# Designing a nanobody against chloroplast ribosomal protein L21

The target is L21, a protein of the chloroplast ribosome's large (50S) subunit.

Target sequence: MSDITNEESHVHDYAILEISGKQFWIEKEKYYDFNYIPLSDLGDKIIFNRILVLKDHNQFYLGQPFLKKVKIEGIILNHFKGPKTIVYKMNPKKKTRKKYGHRQFYTRVFINSFLIL

Starting nanobody: QVQLVETGGGSVQAGDSLTLSCAASERIIRNSDLGWYRQVPGKEREPVAALLWRLGKTNYADSVEGRFTISRDNAKNTMYLRMSSLKPEDTAVYYCAAELPLSPSIGYVYWGQGTQVTVSS

Folding the sequences together gives this model.
Amino acid sequence: MSDITNEESHVHDYAILEISGKQFWIEKEKYYDFNYIPLSDLGDKIIFNRILVLKDHNQFYLGQPFLKKVKIEGIILNHFKGPKTIVYKMNPKKKTRKKYGHRQFYTRVFINSFLIL
Amino acid sequence: QVQLVETGGGSVQAGDSLTLSCAASERIIRNSDLGWYRQVPGKEREPVAALLWRLGKTNYADSVEGRFTISRDNAKNTMYLRMSSLKPEDTAVYYCAAELPLSPSIGYVYWGQGTQVTVSS
Repeated sequence: MSDITNEESHVHDYAILEISGKQFWIEKEKYYDFNYIPLSDLGDKIIFNRILVLKDHNQFYLGQPFLKKVKIEGIILNHFKGPKTIVYKMNPKKKTRKKYGHRQFYTRVFINSFLIL
Repeated sequence: QVQLVETGGGSVQAGDSLTLSCAASERIIRNSDLGWYRQVPGKEREPVAALLWRLGKTNYADSVEGRFTISRDNAKNTMYLRMSSLKPEDTAVYYCAAELPLSPSIGYVYWGQGTQVTVSS
């Protein structure tokens, strides 16, 4: 027996994650880019633990501040650098100006599962 | 390379008991949140039981509370799921999992390959 029909009749499920003080709206079976997640290879699985909000079918859950029984699994798709940004830093003695190239590192994560206990 | 190995699955009758084992490295068993999940074909993997390493506390899904017990043996580097009063609804592939924290918001998760449990009426 399948409940596929019930899922098609509902507003899409979503969650709101908190990572380093920032909030992210995420949905299953989509990917999102986060700041670099170290020590992870392509295909590795990660868990997001700080879930502020969960919409699951017709049920809405709000954390105080986090939902303790909700975890979200993601799969590492890629690590990549963002666009190069030129940053100039001035020498305090005003003798030289140093040019620095900077690229923000990102990790692309596919949202695989909402794990609700 | 992290490896979790489940054993103990099989076919039993309704009302029977079965104990699953999950062997992993000493580091994983001692330093991770440990858990059991199950999956019926065509459905999402659902949590069954968890052991929170820092608190030494356990959580269970409502459908198994009172019937299943999660535990670990640090000396044997093994986590267990003792299942009693099994029902046909408990038929699934059971996975052990370990969550190793990276930050307050993110952890790594490692899964075993799964072991089949089949409960006949």

The site centers on the target's strand from D44 to F48, with I19, I37, N49, R50 and K71 nearby. The nanobody's CDR3 loop lies alongside, pairing backbone to backbone with K45, I47 and N49, while its framework reaches E73 and the tail from L115 to L117. Numbering is sequential along each chain, rather than following an antibody scheme.

None of these nanobodies has been made or assayed, so all structures and binding effects are predictions. Each candidate applies swaps to the incumbent, the best design so far, and is compared with it.

## E99N and I106N

Can asparagine serve at both positions? The pair is predicted to be very damaging, leaving no reliable bound structure. In the incumbent, E99 forms a salt bridge with target K71 and a hydrogen bond with N49, while I106 nestles among target I19, I37, I46 and F48. Losing the charge or the hydrophobic contact could be responsible.

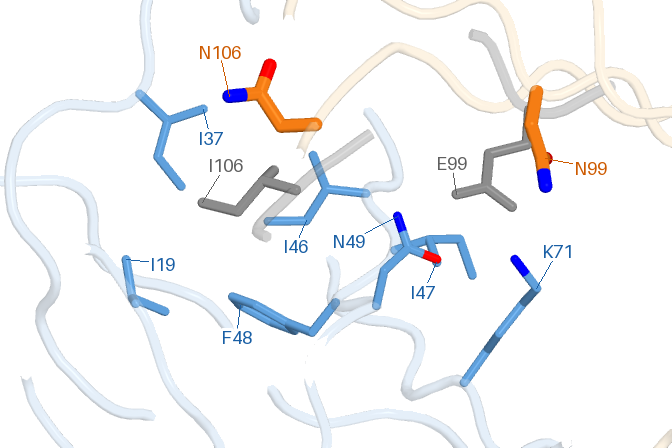
I106N and E99N laid onto the incumbent's pose, with old side chains gray, new ones orange and target residues, including I46, F48 and K71, blue. Each close-up shows one of several predicted models, with close polar atoms joined by dashes; the description keeps to bonds found in a majority of the models.

## I106T and G107H

What about threonine and histidine mid-loop? This candidate comes out far behind in the prediction, with no dependable pose. Threonine puts a hydroxyl into the greasy pocket that I106 fills, and histidine adds bulk where G107 bonds to the backbone of target I47.

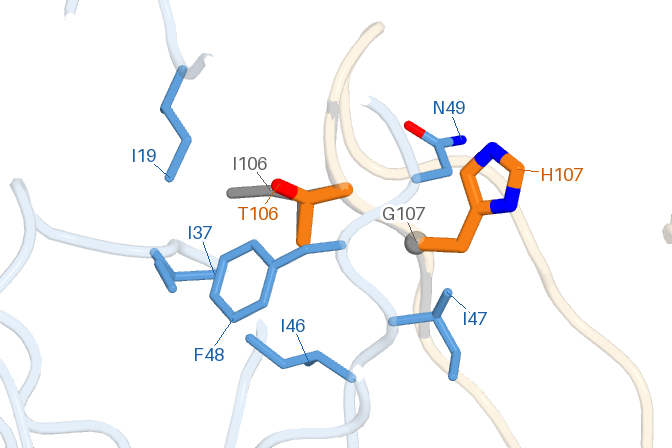
I106T and G107H near target I46, I47 and F48.

## E99P, L102V and S105R

How do three CDR3 swaps fare together? They are predicted to be severely harmful, and the binder's placement becomes uncertain. Proline cannot keep the salt bridge to target K71, valine shortens the contact offered to P38, and arginine brings positive charge near R50. Their effects cannot be separated.

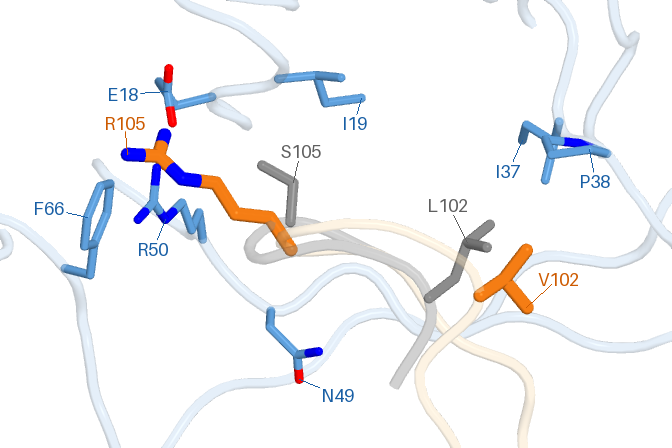
S105R and L102V laid onto the incumbent's pose near target P38, N49 and R50.

## G107H and Y108Q

Does the loop accept histidine beside glutamine? The combination is predicted to be tolerated, about level with the incumbent, which stays. H107 keeps the backbone bond to target I47 and gains a hydrogen bond to N49, as the binder's E99 loses its own. Q108 trades tyrosine's contacts with target P38, L39, S40 and I46 for a hydrogen bond to D44. Gains and losses may cancel.

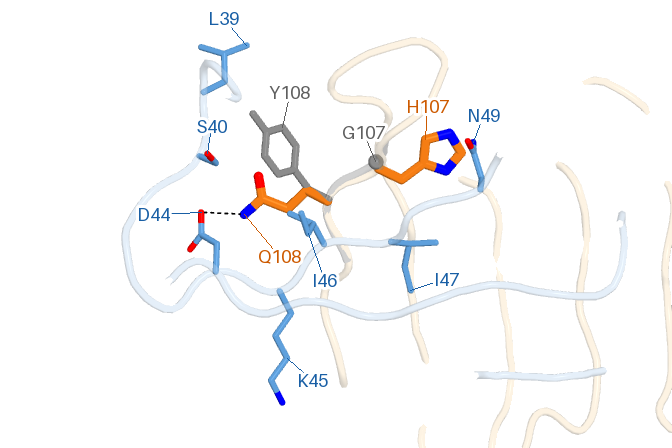
Y108Q and G107H beside target D44, I47 and N49.

## S105A

Does the serine's hydroxyl matter? Removing it is predicted to be harmless but no improvement, so serine stays. The hydrogen bond to target E18's backbone disappears, yet alanine still touches I19 and R50 and pairs with N49's backbone. The hydroxyl appears dispensable.

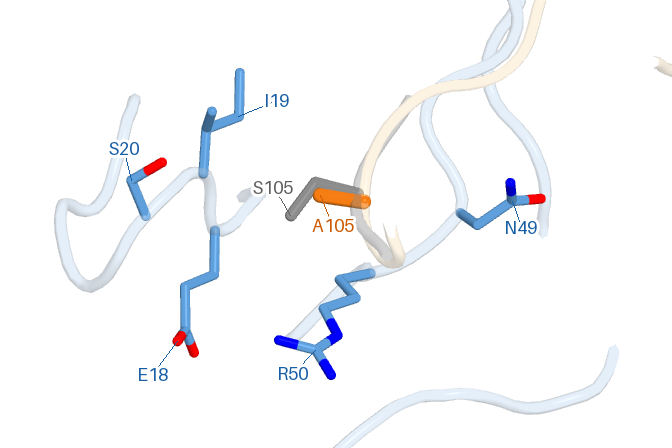
S105A among target E18, I19, N49 and R50.

## R30S, N31R and Y108R

What happens when two CDR1 swaps accompany arginine at 108? The candidate comes out ahead in the prediction and becomes the incumbent. Binder positions 30 and 31 have no stable target contact before or after. R108 gives up tyrosine's contacts around target L39 and forms a salt bridge with D44. That charge pairing is the likeliest explanation, though it is not tested alone.

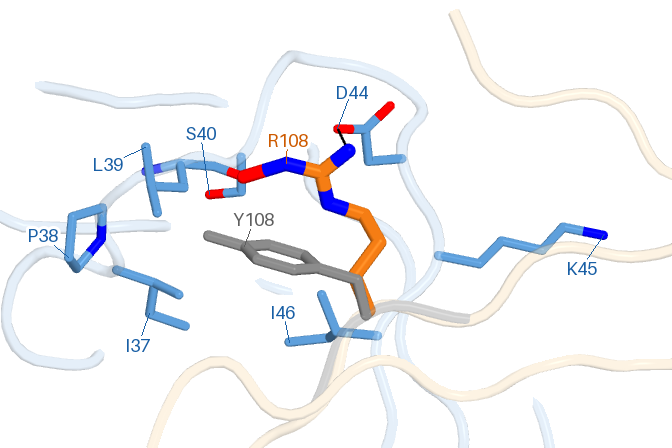
Y108R near target L39, S40 and D44.

## L52E and V109R

Is there room for two more charged residues? These swaps are predicted to be advantageous, and both carry forward. Binder position 52 makes no lasting contact either way. R109 keeps valine's backbone bond to target K45 and its packing against K45, I46 and I47, presumably through arginine's hydrocarbon stem. The unchanged contacts do not explain the gain.

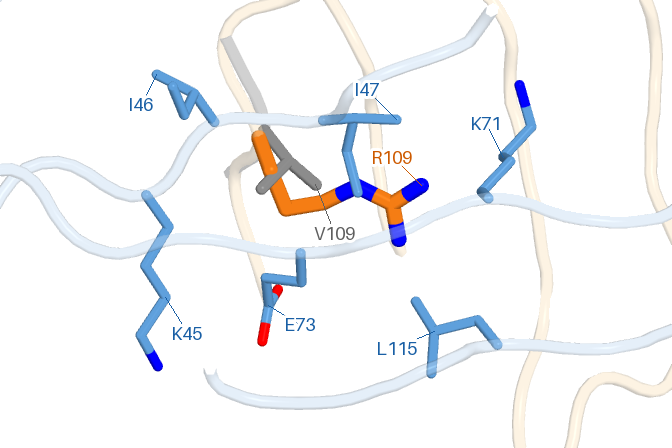
V109R beside target K45, I46, I47 and E73.

## G107A

What does an added methyl group do? It is predicted to be harmful, so glycine remains. The backbone bond to target I47 survives, and the binder's R109 gains a salt bridge with E73. However, binder Y37 loses target L115, E99 loses its bond to N49, and R109 loses I46. The interface seems to shift, although histidine's earlier tolerance argues against a simple lack of room.

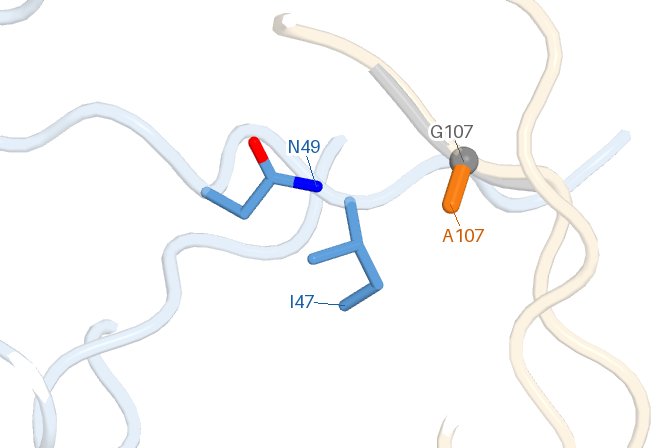
G107A next to target I47 and N49.

## E99A, I106V and G107F

Would three nonpolar replacements suit the strand? Together they come out far behind in the prediction. A99 loses the bonds to target K71 and N49 and only grazes I47. V106 still reaches the pocket and F107 leans on N49, but framework packing against L115 and E73 falls away. The missing salt bridge is one plausible cause among several.

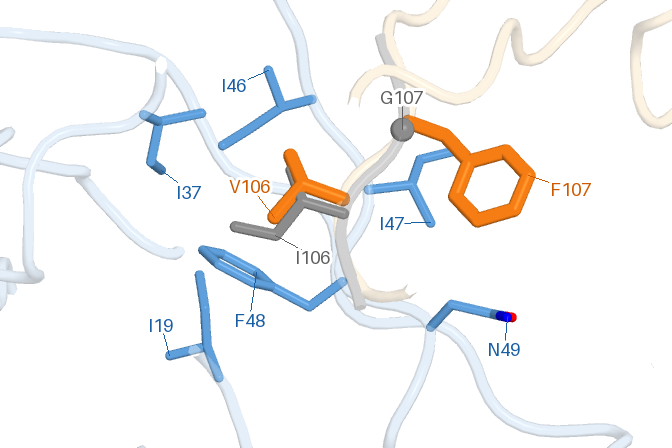
I106V and G107F near target I37, I46, F48 and N49.

## L102S and R108Y

What if tyrosine returns alongside a serine at 102? The prediction puts this candidate far behind. Y108 recovers contacts with target P38, L39, S40 and I46 but forfeits the D44 salt bridge, while S102 loses leucine's contact with L39. This fits a preference for arginine at 108, though the leucine may matter too.

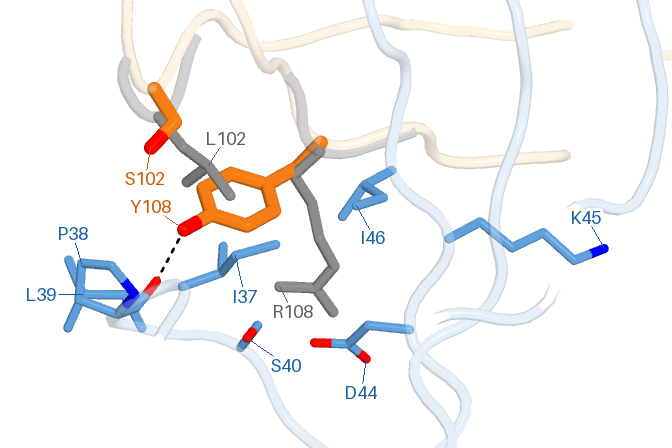
R108Y and L102S around target P38, L39 and D44.

## N59W and P104Q

Can larger side chains make more of two glancing contacts? The pair is predicted to be damaging. W59 does rest against target L117, and Q104 against R50, but the binder's Y37, R109 and W111 lose packing against L115, I46 and E73, respectively. Contacts gained at the edges may come at the expense of the overall fit.

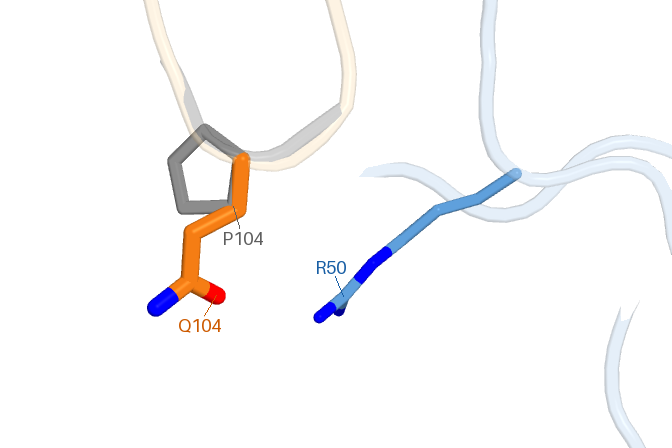
P104Q beside target R50.

## S105D and I106T

How do aspartate and threonine work as neighbors? They come out behind in the prediction. D105 gains a salt bridge with target R50 and bonds to the backbone of S20 instead of E18. T106 touches I19 and F48 but loses isoleucine's contacts with I37 and I46. Poorer filling of the pocket may outweigh the new charge pair.

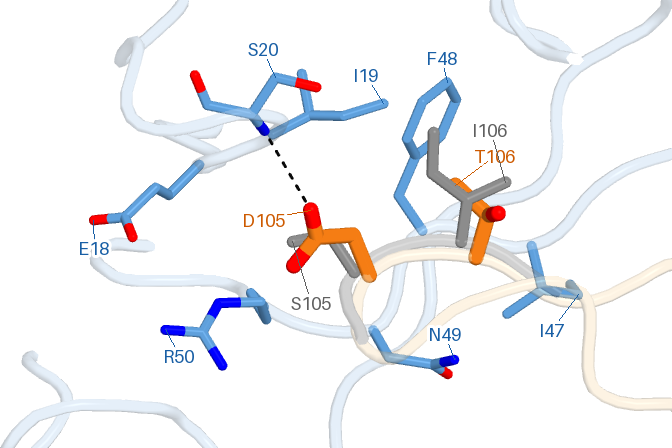
S105D and I106T near target I19, S20, F48 and R50.

## I106N and G107F

Could phenylalanine partner an asparagine at 106? This is predicted to be highly damaging, with no convincing bound arrangement. The incumbent's I106 sits against target I37, I46 and F48, where a polar amide would probably be a poor match. The added bulk opposite I47 may contribute.

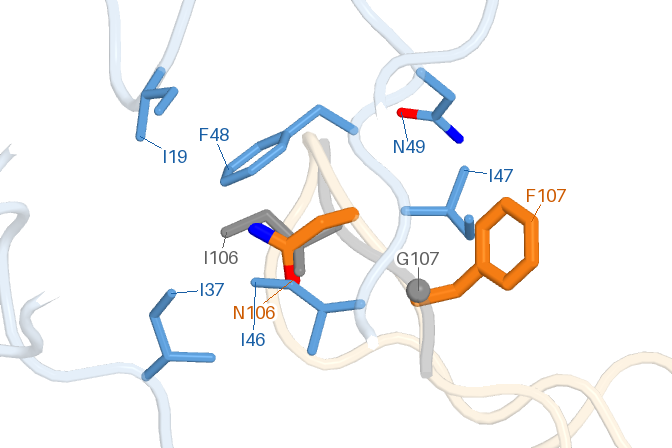
I106N and G107F near target I37, I46, I47 and F48.

## S105G and I106F

Does an aromatic ring fit beside a glycine? The candidate lands far behind in the prediction. G105 retains only the backbone bond to target N49. F106 touches I37 and F48 but not I46, and the binder's R109 ends up near the like charge of target K71. A poorly fitting ring and a floppier loop are both possible causes.

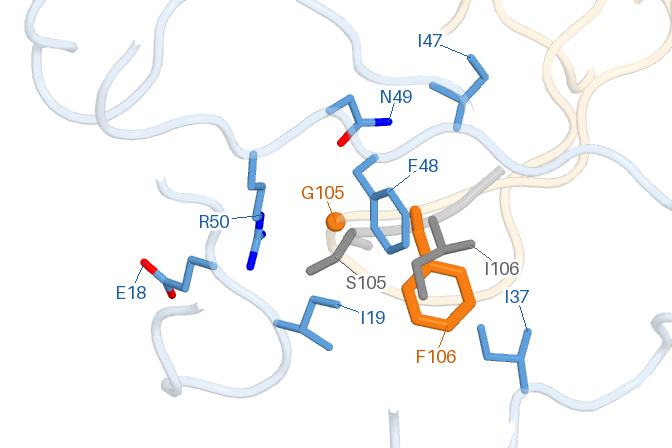
I106F and S105G near target I19, I37, F48 and N49.

## W53R and K57S

What comes of changing two CDR2 residues? The swaps are predicted to be helpful, and both join the incumbent. Neither position touches the target consistently, before or after. Replacing tryptophan may change how the loop sits, but the contacts offer no explanation.

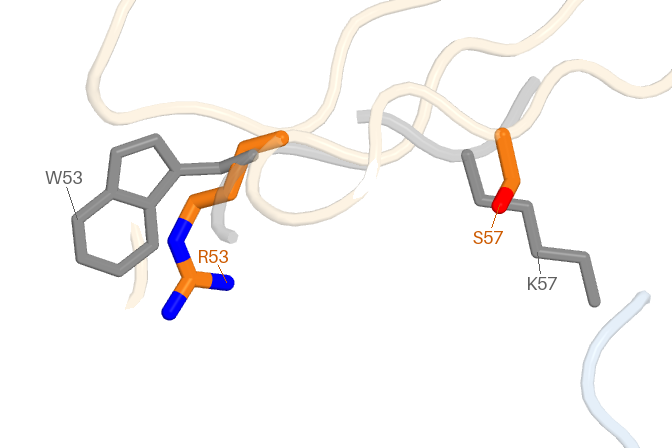
K57S and W53R, with no target residue close enough to draw.

## E99I, L102I and S105I

How does isoleucine do at three CDR3 positions? The effect is predicted to be very harmful, and no trustworthy pose emerges. I99 cannot make glutamate's bonds to target K71 and N49, I102 reshapes the side chain facing L39, and I105 adds branched bulk near I19 and R50. Any of these could be responsible.

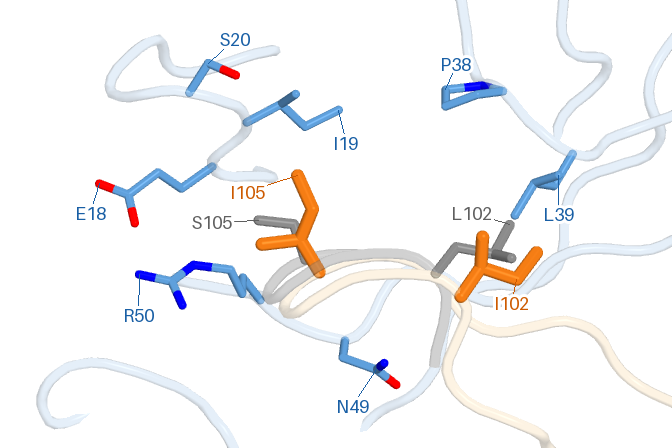
S105I and L102I near target I19, L39 and R50.

## L55D

What about trading a CDR2 leucine for aspartate? This swap comes out ahead in the prediction and is kept. Neither residue has a persistent target contact. Aspartate often suits exposed turns, so the benefit may lie within the nanobody, but that is conjecture.

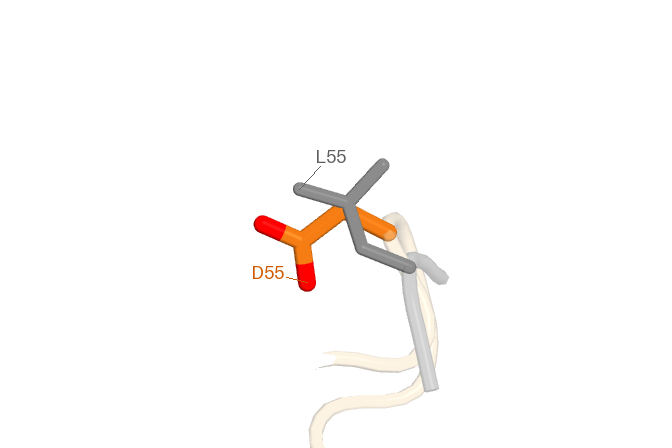
L55D, with no target residue near enough to show.

## I106L

Can leucine stand in for its isomer? It is predicted to be strongly damaging. L106 keeps target I37 and F48 but misses I46. The binder's S105 also loses E18 and I19, and R109 loses I46, while a new salt bridge joins binder D33 to target K71. Since leucine is about as large and greasy as isoleucine, the pocket appears to select for shape.

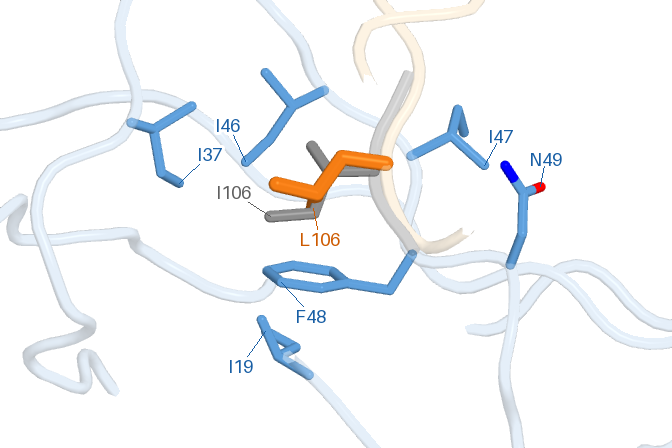
I106L among target I19, I37, I46 and F48.

## What this target wants

The best design is the L55D candidate, which also carries R30S, N31R, L52E, W53R, K57S, Y108R and V109R. It comes out far ahead of the start in the prediction, with a confidently modelled interface.

Final nanobody: QVQLVETGGGSVQAGDSLTLSCAASERIISRSDLGWYRQVPGKEREPVAALERRDGSTNYADSVEGRFTISRDNAKNTMYLRMSSLKPEDTAVYYCAAELPLSPSIGRRYWGQGTQVTVSS

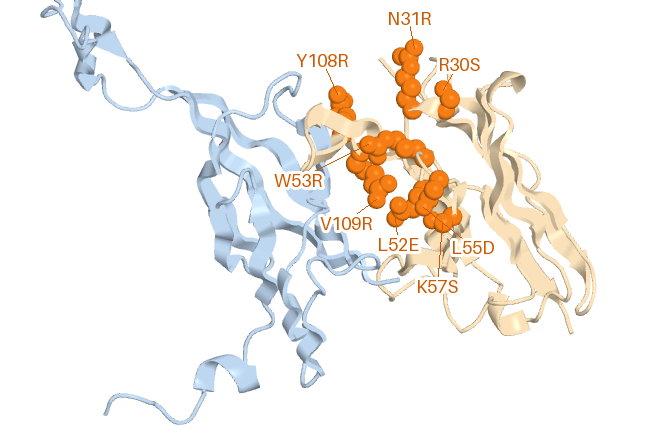
The final complex, with the target pale blue, the binder pale orange and side chains that differ from the start as orange spheres.

The predictions favor a CDR3 that extends the target's sheet, with binder positions 105, 107 and 109 bonding to the backbone of target N49, I47 and K45. The clearest side-chain preference is isoleucine at 106, against target I37, I46 and F48. Every candidate replacing it falls behind, though only leucine is tested alone.

Around that anchor, the predictions favor glutamate at 99 facing target K71, arginine at 108 facing D44, and arginine at 109 lying along the strand, all on evidence from combined swaps. Serine or alanine suits 105. Glycine is the safest choice at 107, although histidine is tolerated in one pairing. The binder's Y37, P47 and N59 cover the target's tail, and W111 meets E73. Polar CDR2 swaps away from the interface are also favored, for reasons the contacts leave open.

The changes to avoid, by these predictions, are reshaping the side chain at 106, removing the charge at 99, and adding peripheral contacts that cost packing along the central strand.